Researcher: The target is a bacterial DUF4286 domain-containing protein.

Target sequence: MIGGVVLYVVSCAFTDPAVAEAWVAWLRDGHLAEVCAAGARDAQVFRIDGDALRYDVHYRFGSRAAFERYLAEAAPRLRAEGLRRFPTALGLTYTRWVGEPVARVP

Starting nanobody, numbered sequentially along its chain: QVQLQESGGGLVQAGGSLRLSCAASGSILSIDGSGWYRQAPGKQRELVAHSETGGSPDYADSVKGRFTISRDNAKNTVYLQMNSLKPEDTAVYYCNALVRLNRWYWDEYWGQGTQVTVSS

This is the structural model for those sequences.
Amino acid sequence: MIGGVVLYVVSCAFTDPAVAEAWVAWLRDGHLAEVCAAGARDAQVFRIDGDALRYDVHYRFGSRAAFERYLAEAAPRLRAEGLRRFPTALGLTYTRWVGEPVARVP
Amino acid sequence: QVQLQESGGGLVQAGGSLRLSCAASGSILSIDGSGWYRQAPGKQRELVAHSETGGSPDYADSVKGRFTISRDNAKNTVYLQMNSLKPEDTAVYYCNALVRLNRWYWDEYWGQGTQVTVSS
């Protein structure tokens, strides 16, 4: 039984390495934990290989319902806090997506 | 594809008011967050106001009490009401939005900008 779990990805590209470093520190030092307190089972940040300075944050939610509840109830406040600290005019470019597992090898 | 189009800029005397609009076109599910930025000549672009669905608006200190961000979700349009305008508010104003395109995907868009000029 693979259904139910949701992978939520927040991808951000940066033009300024110092902004990226501060953003990752902010995630590590509190923001990831706040998203987990709001319903994510875990969170992991990846530096994505390539020419662009880009990071993906992977959040796993235990169900679609938990994810949609997070979006409705916690995400607006948490996103607003992030935008106050890191306005996108500083060179951040966001995209986001969700997926469900369809296969796994233990 | 989704595009944001600003309007409502122009020339206004100090103390006057303007209302900027930012209309999203294209196939979208919702606007989940939006903001206004401005850039004066020789200066960096700065946040003026932002609002997330379900949250309270935030404003830059320099505009607090004078500017109001709002949204009409039925029209997919974001507004900036600018009152008590000062020459220091002269800038190109840009709209920015986090748009939910469907159940699975969001992307971020910028408008082309609209000039606001406040004369003394």

Modeller: The structures and binding effects here are all computed estimates, which experiments would have to confirm.

Researcher: Is the N96Q mutant predicted to be a weaker or stronger partner for the target?

Modeller: Weaker, it appears. In the binder's CDR3, N96 only grazes target T88, and with glutamine the complex has no reliable pose. The amide is kept but reaches one carbon further, so the extra length may fit poorly. The starting design remains our template, the best so far, on which each mutant is built.

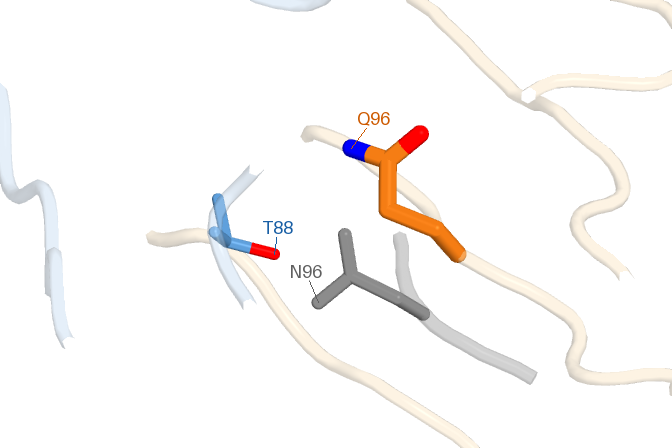
N96Q beside target T88, with the old side chain gray, the new one orange and the target's residues blue. Dashes in these pictures mark polar contacts in a single prediction; the text counts only contacts that most of the models share.

Researcher: Could Y105V give the binder a tighter hold on the target?

Modeller: No, a looser hold is predicted. Y105 in CDR3 hydrogen-bonds to T95 and rests against W97, both on a target strand. With valine, the binder cannot be placed with confidence. A short, branched side chain probably cannot replace the ring's broad contact with tryptophan.

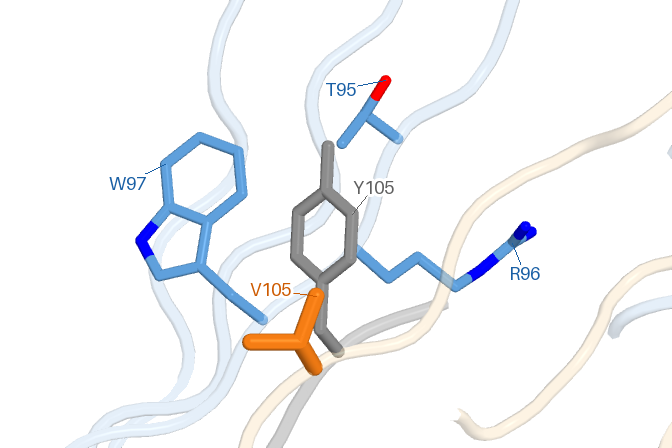
Y105V with target T95, R96 and W97.

Researcher: Does D107S disrupt the binder's association with the target?

Modeller: No, predicted association is essentially unaffected. Aspartate and serine at this CDR3 position both just brush target Y94 and T95, so the negative charge seems dispensable. The backbone of binder W106 loses its hydrogen bond to target T95, at no evident cost. The template keeps D107.

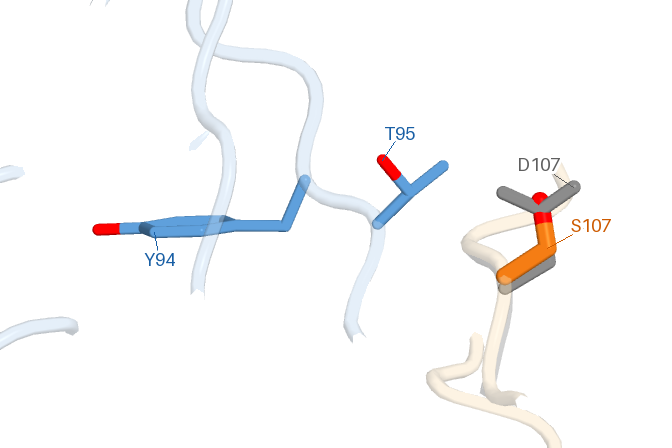
D107S next to target Y94 and T95.

Researcher: Does binding survive R103Y intact?

Modeller: Yes, intact in the prediction, though no better. R103 in CDR3 lies near target R64, another positive charge. Tyrosine removes that pairing and lightly touches target V98. Binder E108 gains packing on target Y94, while binder Y37 loses a hydrogen bond to the target's T88 backbone and binder E52 loses contact with target A80. These shifts may offset one another.

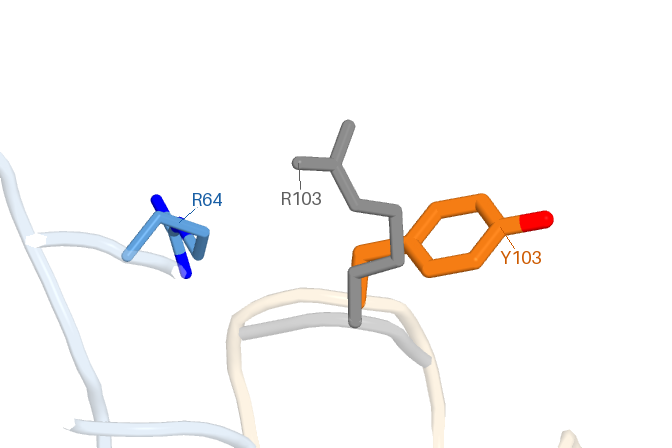
R103Y and target R64.

Researcher: Is R103H deleterious to binding of the target?

Modeller: No, it is predicted to be neutral. Histidine, usually uncharged, also trades the proximity to target R64 for a glancing contact with V98, this time without shifts elsewhere. Since neither replacement helps, the repulsion probably costs little. R103 stays.

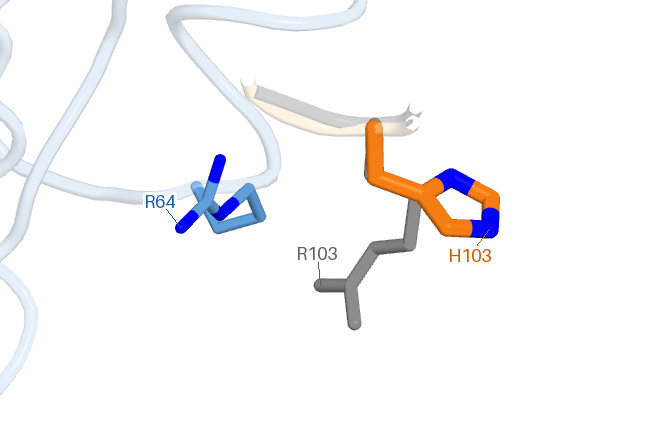
R103H and target R64.

Researcher: Is the D107T mutant a weaker or stronger partner?

Modeller: Apparently neither, by the prediction. Threonine forms a hydrogen bond to target T95 that aspartate lacks, and binder Y105 now packs on T95 too. However, the bond from the binder's W106 backbone to T95 disappears. The contacts seem rearranged without net gain, and the template is unchanged.

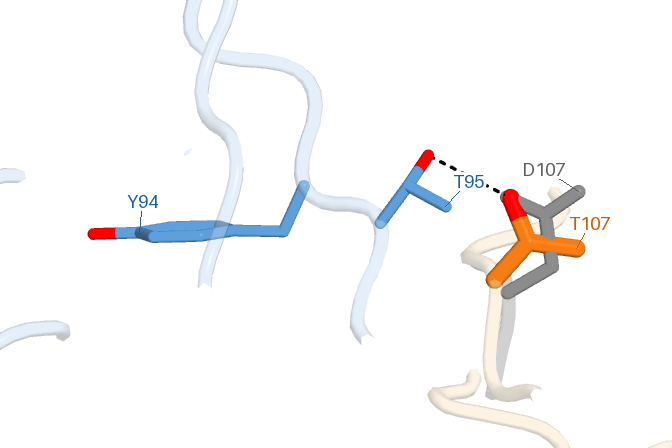
D107T alongside target Y94 and T95.

Researcher: Could R100L tighten the binder's hold?

Modeller: No, the predicted hold is far looser. R100 in CDR3 forms a salt bridge with target E68. Leucine has no charge to offer that carboxylate, and no dependable pose emerges. Unlike binder R103, this arginine has an oppositely charged partner, which may be why it is harder to replace.

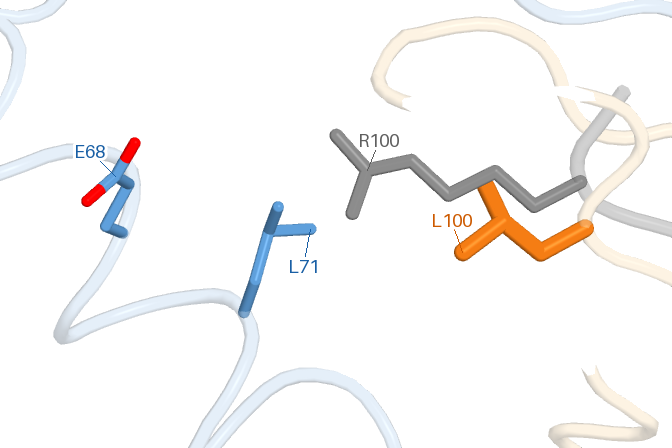
R100L with target E68 and L71.

Researcher: Does G55V disrupt association with the target?

Modeller: No, association is predicted to improve. G55 in CDR2 hardly reaches target P76, whereas valine packs against both P76 and R77 on a target helix. A compact nonpolar group plausibly suits the proline ring and the hydrocarbon stem of arginine. The gain comes despite loss of the hydrogen bond from the binder's W106 backbone to target T95. G55V becomes the template.

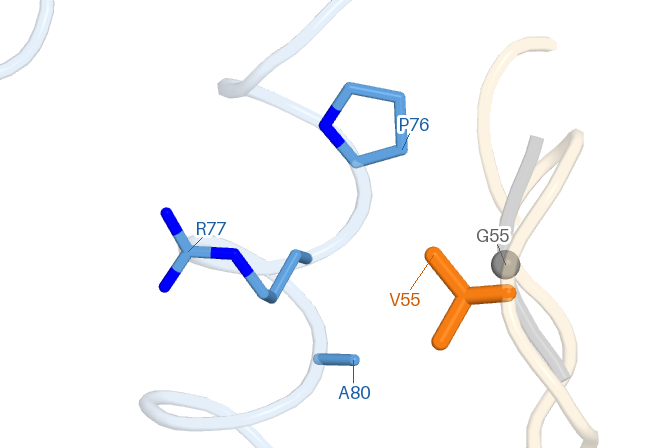
G55V facing target P76, R77 and A80.

Researcher: Does binding survive H50E intact?

Modeller: No, it weakens greatly in the prediction. H50 in CDR2 lies against A80 and L83 of the target helix, and the glutamate mutant has no convincing bound arrangement. Those target side chains are nonpolar, so a carboxylate there would probably shed water without finding a compensating partner.

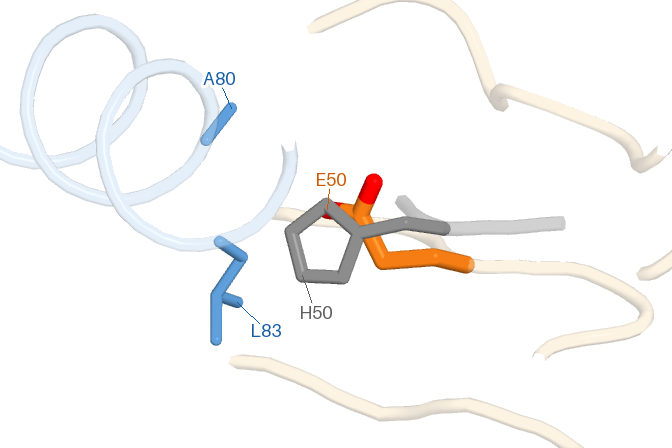
H50E by target A80 and L83.

Researcher: Is E52W deleterious to binding?

Modeller: Yes, it is predicted to be severely deleterious. E52 in CDR2 fits against target P76, R79 and A80 and makes a salt bridge with R79. Tryptophan removes the charge and adds a large rigid ring, leaving the pose uncertain. Either the lost pairing or crowding could be responsible.

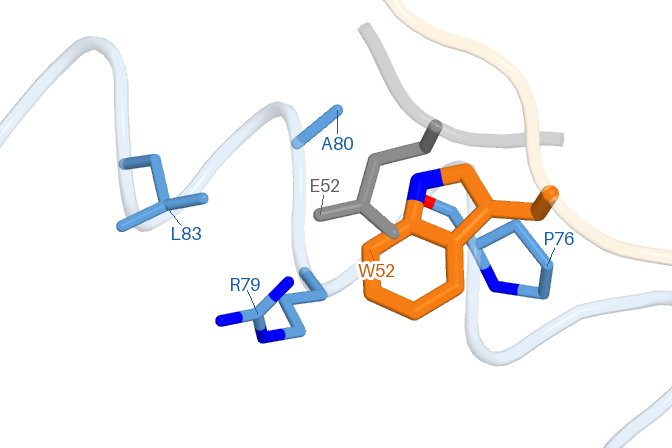
E52W among target P76, R79, A80 and L83.

Researcher: Is the L98F mutant a weaker or stronger partner?

Modeller: Weaker, the prediction suggests. L98 in CDR3 packs against target R79 and R96, and phenylalanine meets the same residues. The contacts alone do not explain the drop, though the larger, flatter side chain may sit awkwardly there. The template keeps leucine.

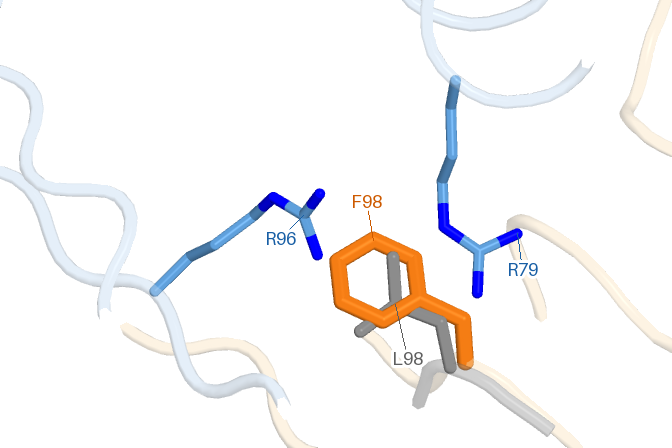
L98F with target R79 and R96.

Researcher: Could E52Y give the binder a tighter hold?

Modeller: No, a much looser hold is expected. As with tryptophan, there is no trustworthy pose to replace glutamate's packing on the target helix and its salt bridge to R79. Tyrosine's hydroxyl is evidently no substitute. Both replacements are bulky and uncharged, so size and charge cannot be separated.

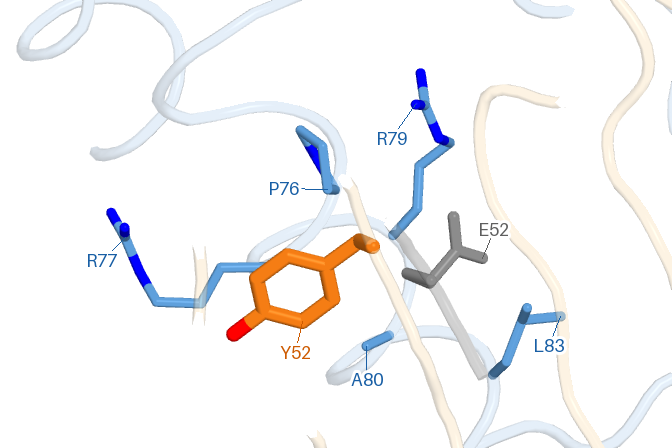
E52Y near target P76, R77, R79, A80 and L83.

Researcher: Does S34A disrupt the binder's association with the target?

Modeller: No, it is predicted to promote association. Neither serine nor alanine at this CDR1 position makes a lasting target contact, and the only shift is that binder H50 stops packing on target A80. That does not account for the gain. Removing the hydroxyl might help the binder's own packing, but this is conjecture. The template is now G55V+S34A.

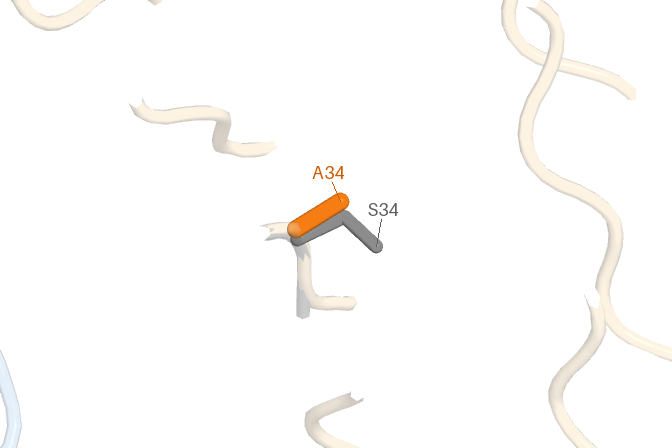
S34A, with no target residue close enough to be drawn.

Researcher: Does binding survive L98F intact on this template?

Modeller: No, predicted binding weakens sharply. Phenylalanine again packs on target R79 and R96, just as leucine does, but now the hydrogen bond that binder N96 makes to target T88 in this template is lost. The ring may be nudging nearby CDR3 residues out of position. Leucine stays.

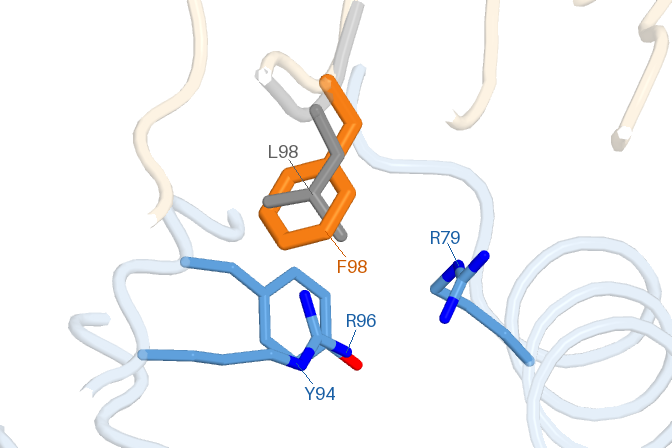
L98F with target R79, Y94 and R96.

Researcher: Is D107Y deleterious to binding of the target?

Modeller: No, it is neutral in the prediction. Tyrosine packs on target T95, where aspartate only skims Y94 and T95, while binder R100 comes near the like charge of target R64. With serine, threonine and tyrosine all making little difference, position 107 looks permissive. The change is not carried forward.

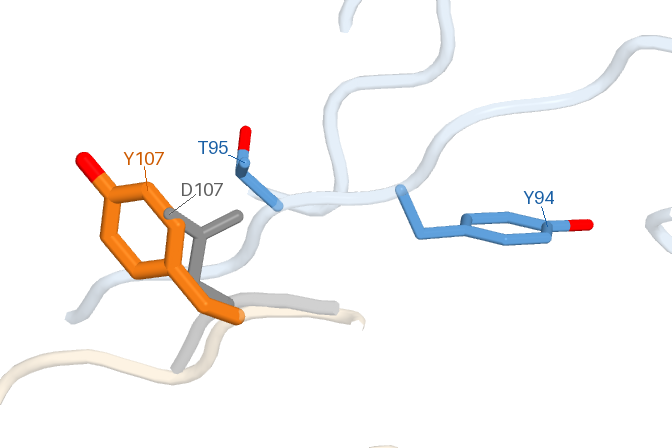
D107Y beside target Y94 and T95.

Researcher: Is the V55T mutant a weaker or stronger partner?

Modeller: Weaker, as modelled. Threonine has nearly the shape of valine and still packs on target P76 and R77, but it replaces a methyl with a hydroxyl. That suggests this spot on the helix rewards nonpolar character as well as fit.

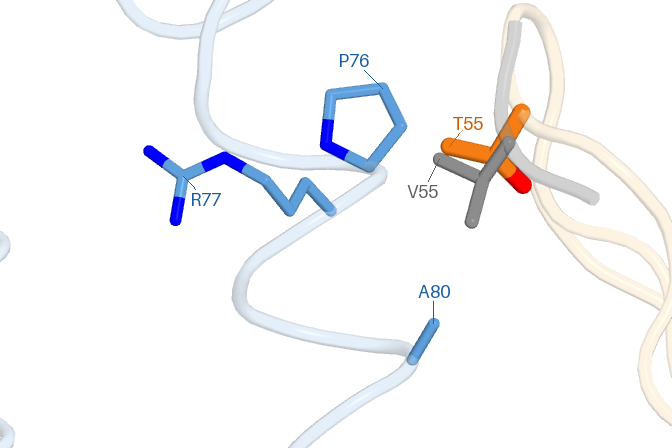
V55T against target P76, R77 and A80.

Researcher: Could V55F give a tighter hold?

Modeller: No, a far looser one is predicted. Valine sits against target P76 and R77, while the phenylalanine mutant cannot be positioned reliably. Being nonpolar is apparently not enough. Glycine seems too small, threonine too polar and phenylalanine too large, so the template keeps valine.

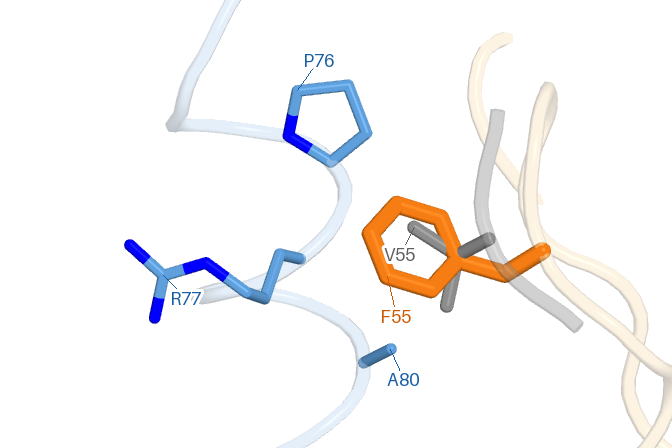
V55F with target P76, R77 and A80.

Researcher: Does E108M disrupt association with the target?

Modeller: No, predicted association is strongly promoted. E108 in CDR3 packs on target T88 and hydrogen-bonds to the backbone of target Y94. Methionine packs on T88, T93 and Y94, and its own backbone bonds with that of Y94. Binder Y37, in the framework, also gains contact with target P87. A flexible nonpolar chain probably settles into this uncharged patch more easily than a carboxylate, while backbone pairing satisfies the strand. The template becomes G55V+S34A+E108M.

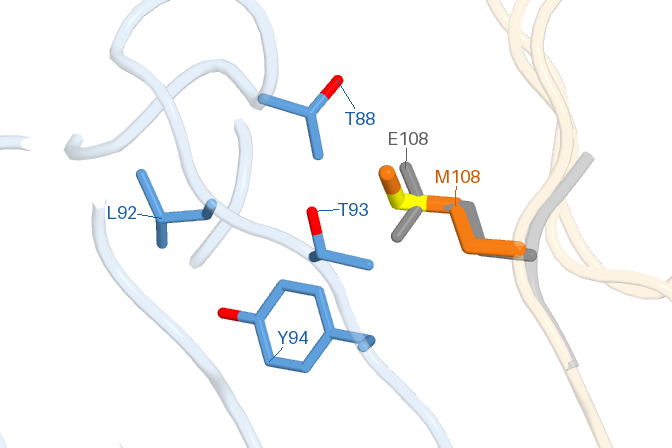
E108M among target T88, L92, T93 and Y94.

Researcher: Does binding survive L98P intact?

Modeller: Yes, it is predicted to remain intact, without improving. Proline gives up leucine's packing on target R79 and only grazes R96. Binder L47 gains contact with target L83 and binder H50 regains A80, while binder Y37 loses target P87. Compensation is possible, and position 98 seems to accept a smaller residue more readily than a larger one. The template retains L98.

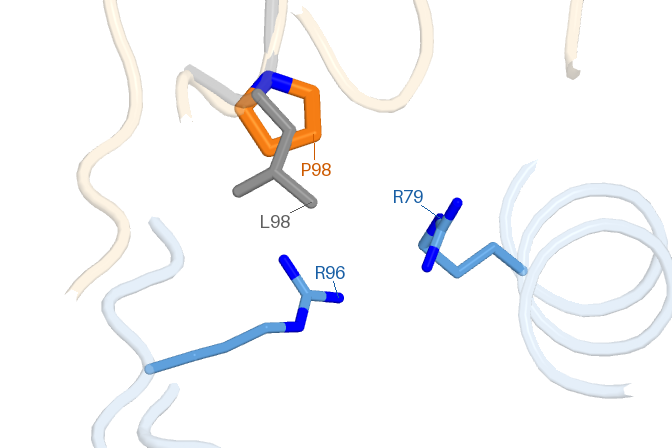
L98P near target R79 and R96.

Researcher: Which design comes out best overall?

Modeller: The one carrying G55V+S34A+E108M. Its predicted binding is far better than that of the starting design, and its interface is modelled with confidence.

Final sequence: QVQLQESGGGLVQAGGSLRLSCAASGSILSIDGAGWYRQAPGKQRELVAHSETGVSPDYADSVKGRFTISRDNAKNTVYLQMNSLKPEDTAVYYCNALVRLNRWYWDMYWGQGTQVTVSS

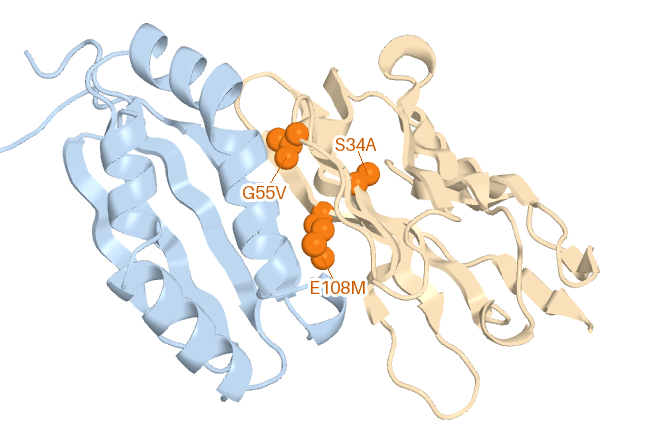
The whole final complex, with the target pale blue, the binder pale orange and the side chains that differ from the start as orange spheres.

Researcher: What does this target want from a binder?

Modeller: Along the target strand from T93 to V98, the predictions favor backbone pairing supported by nonpolar and aromatic side chains. Binder W104, W106 and M108 pair with the backbones of target V98, R96 and Y94, respectively. Binder Y105 rests on target W97, and binder W106 reaches across target Y8, L71 and R96 through V98. The tryptophans' importance is inferred from contacts alone, whereas the mutants support an aromatic ring at binder 105 and methionine at 108.

Against the target helix, the predictions favor a close fit and matched charges: histidine at binder 50 for target L83, glutamate at 52 for R79, and a small nonpolar valine at 55 for P76 and R77. Binder D58, also unvaried, pairs with target R84. Around target T88 and A89, binder Y37 and N96 supply hydrogen bonds, while framework R45 and W110 add packing.

The predictions also favor alanine at binder 34, for unclear reasons, and keeping R100, although its salt bridge is not a steady feature of the final interface. Binder positions 103 and 107 tolerate variety without reward. The changes to avoid are aromatic bulk at 52, 55 or 98, a hydroxyl at 55, a negative charge at 50, a longer amide at 96, leucine at 100 and valine at 105.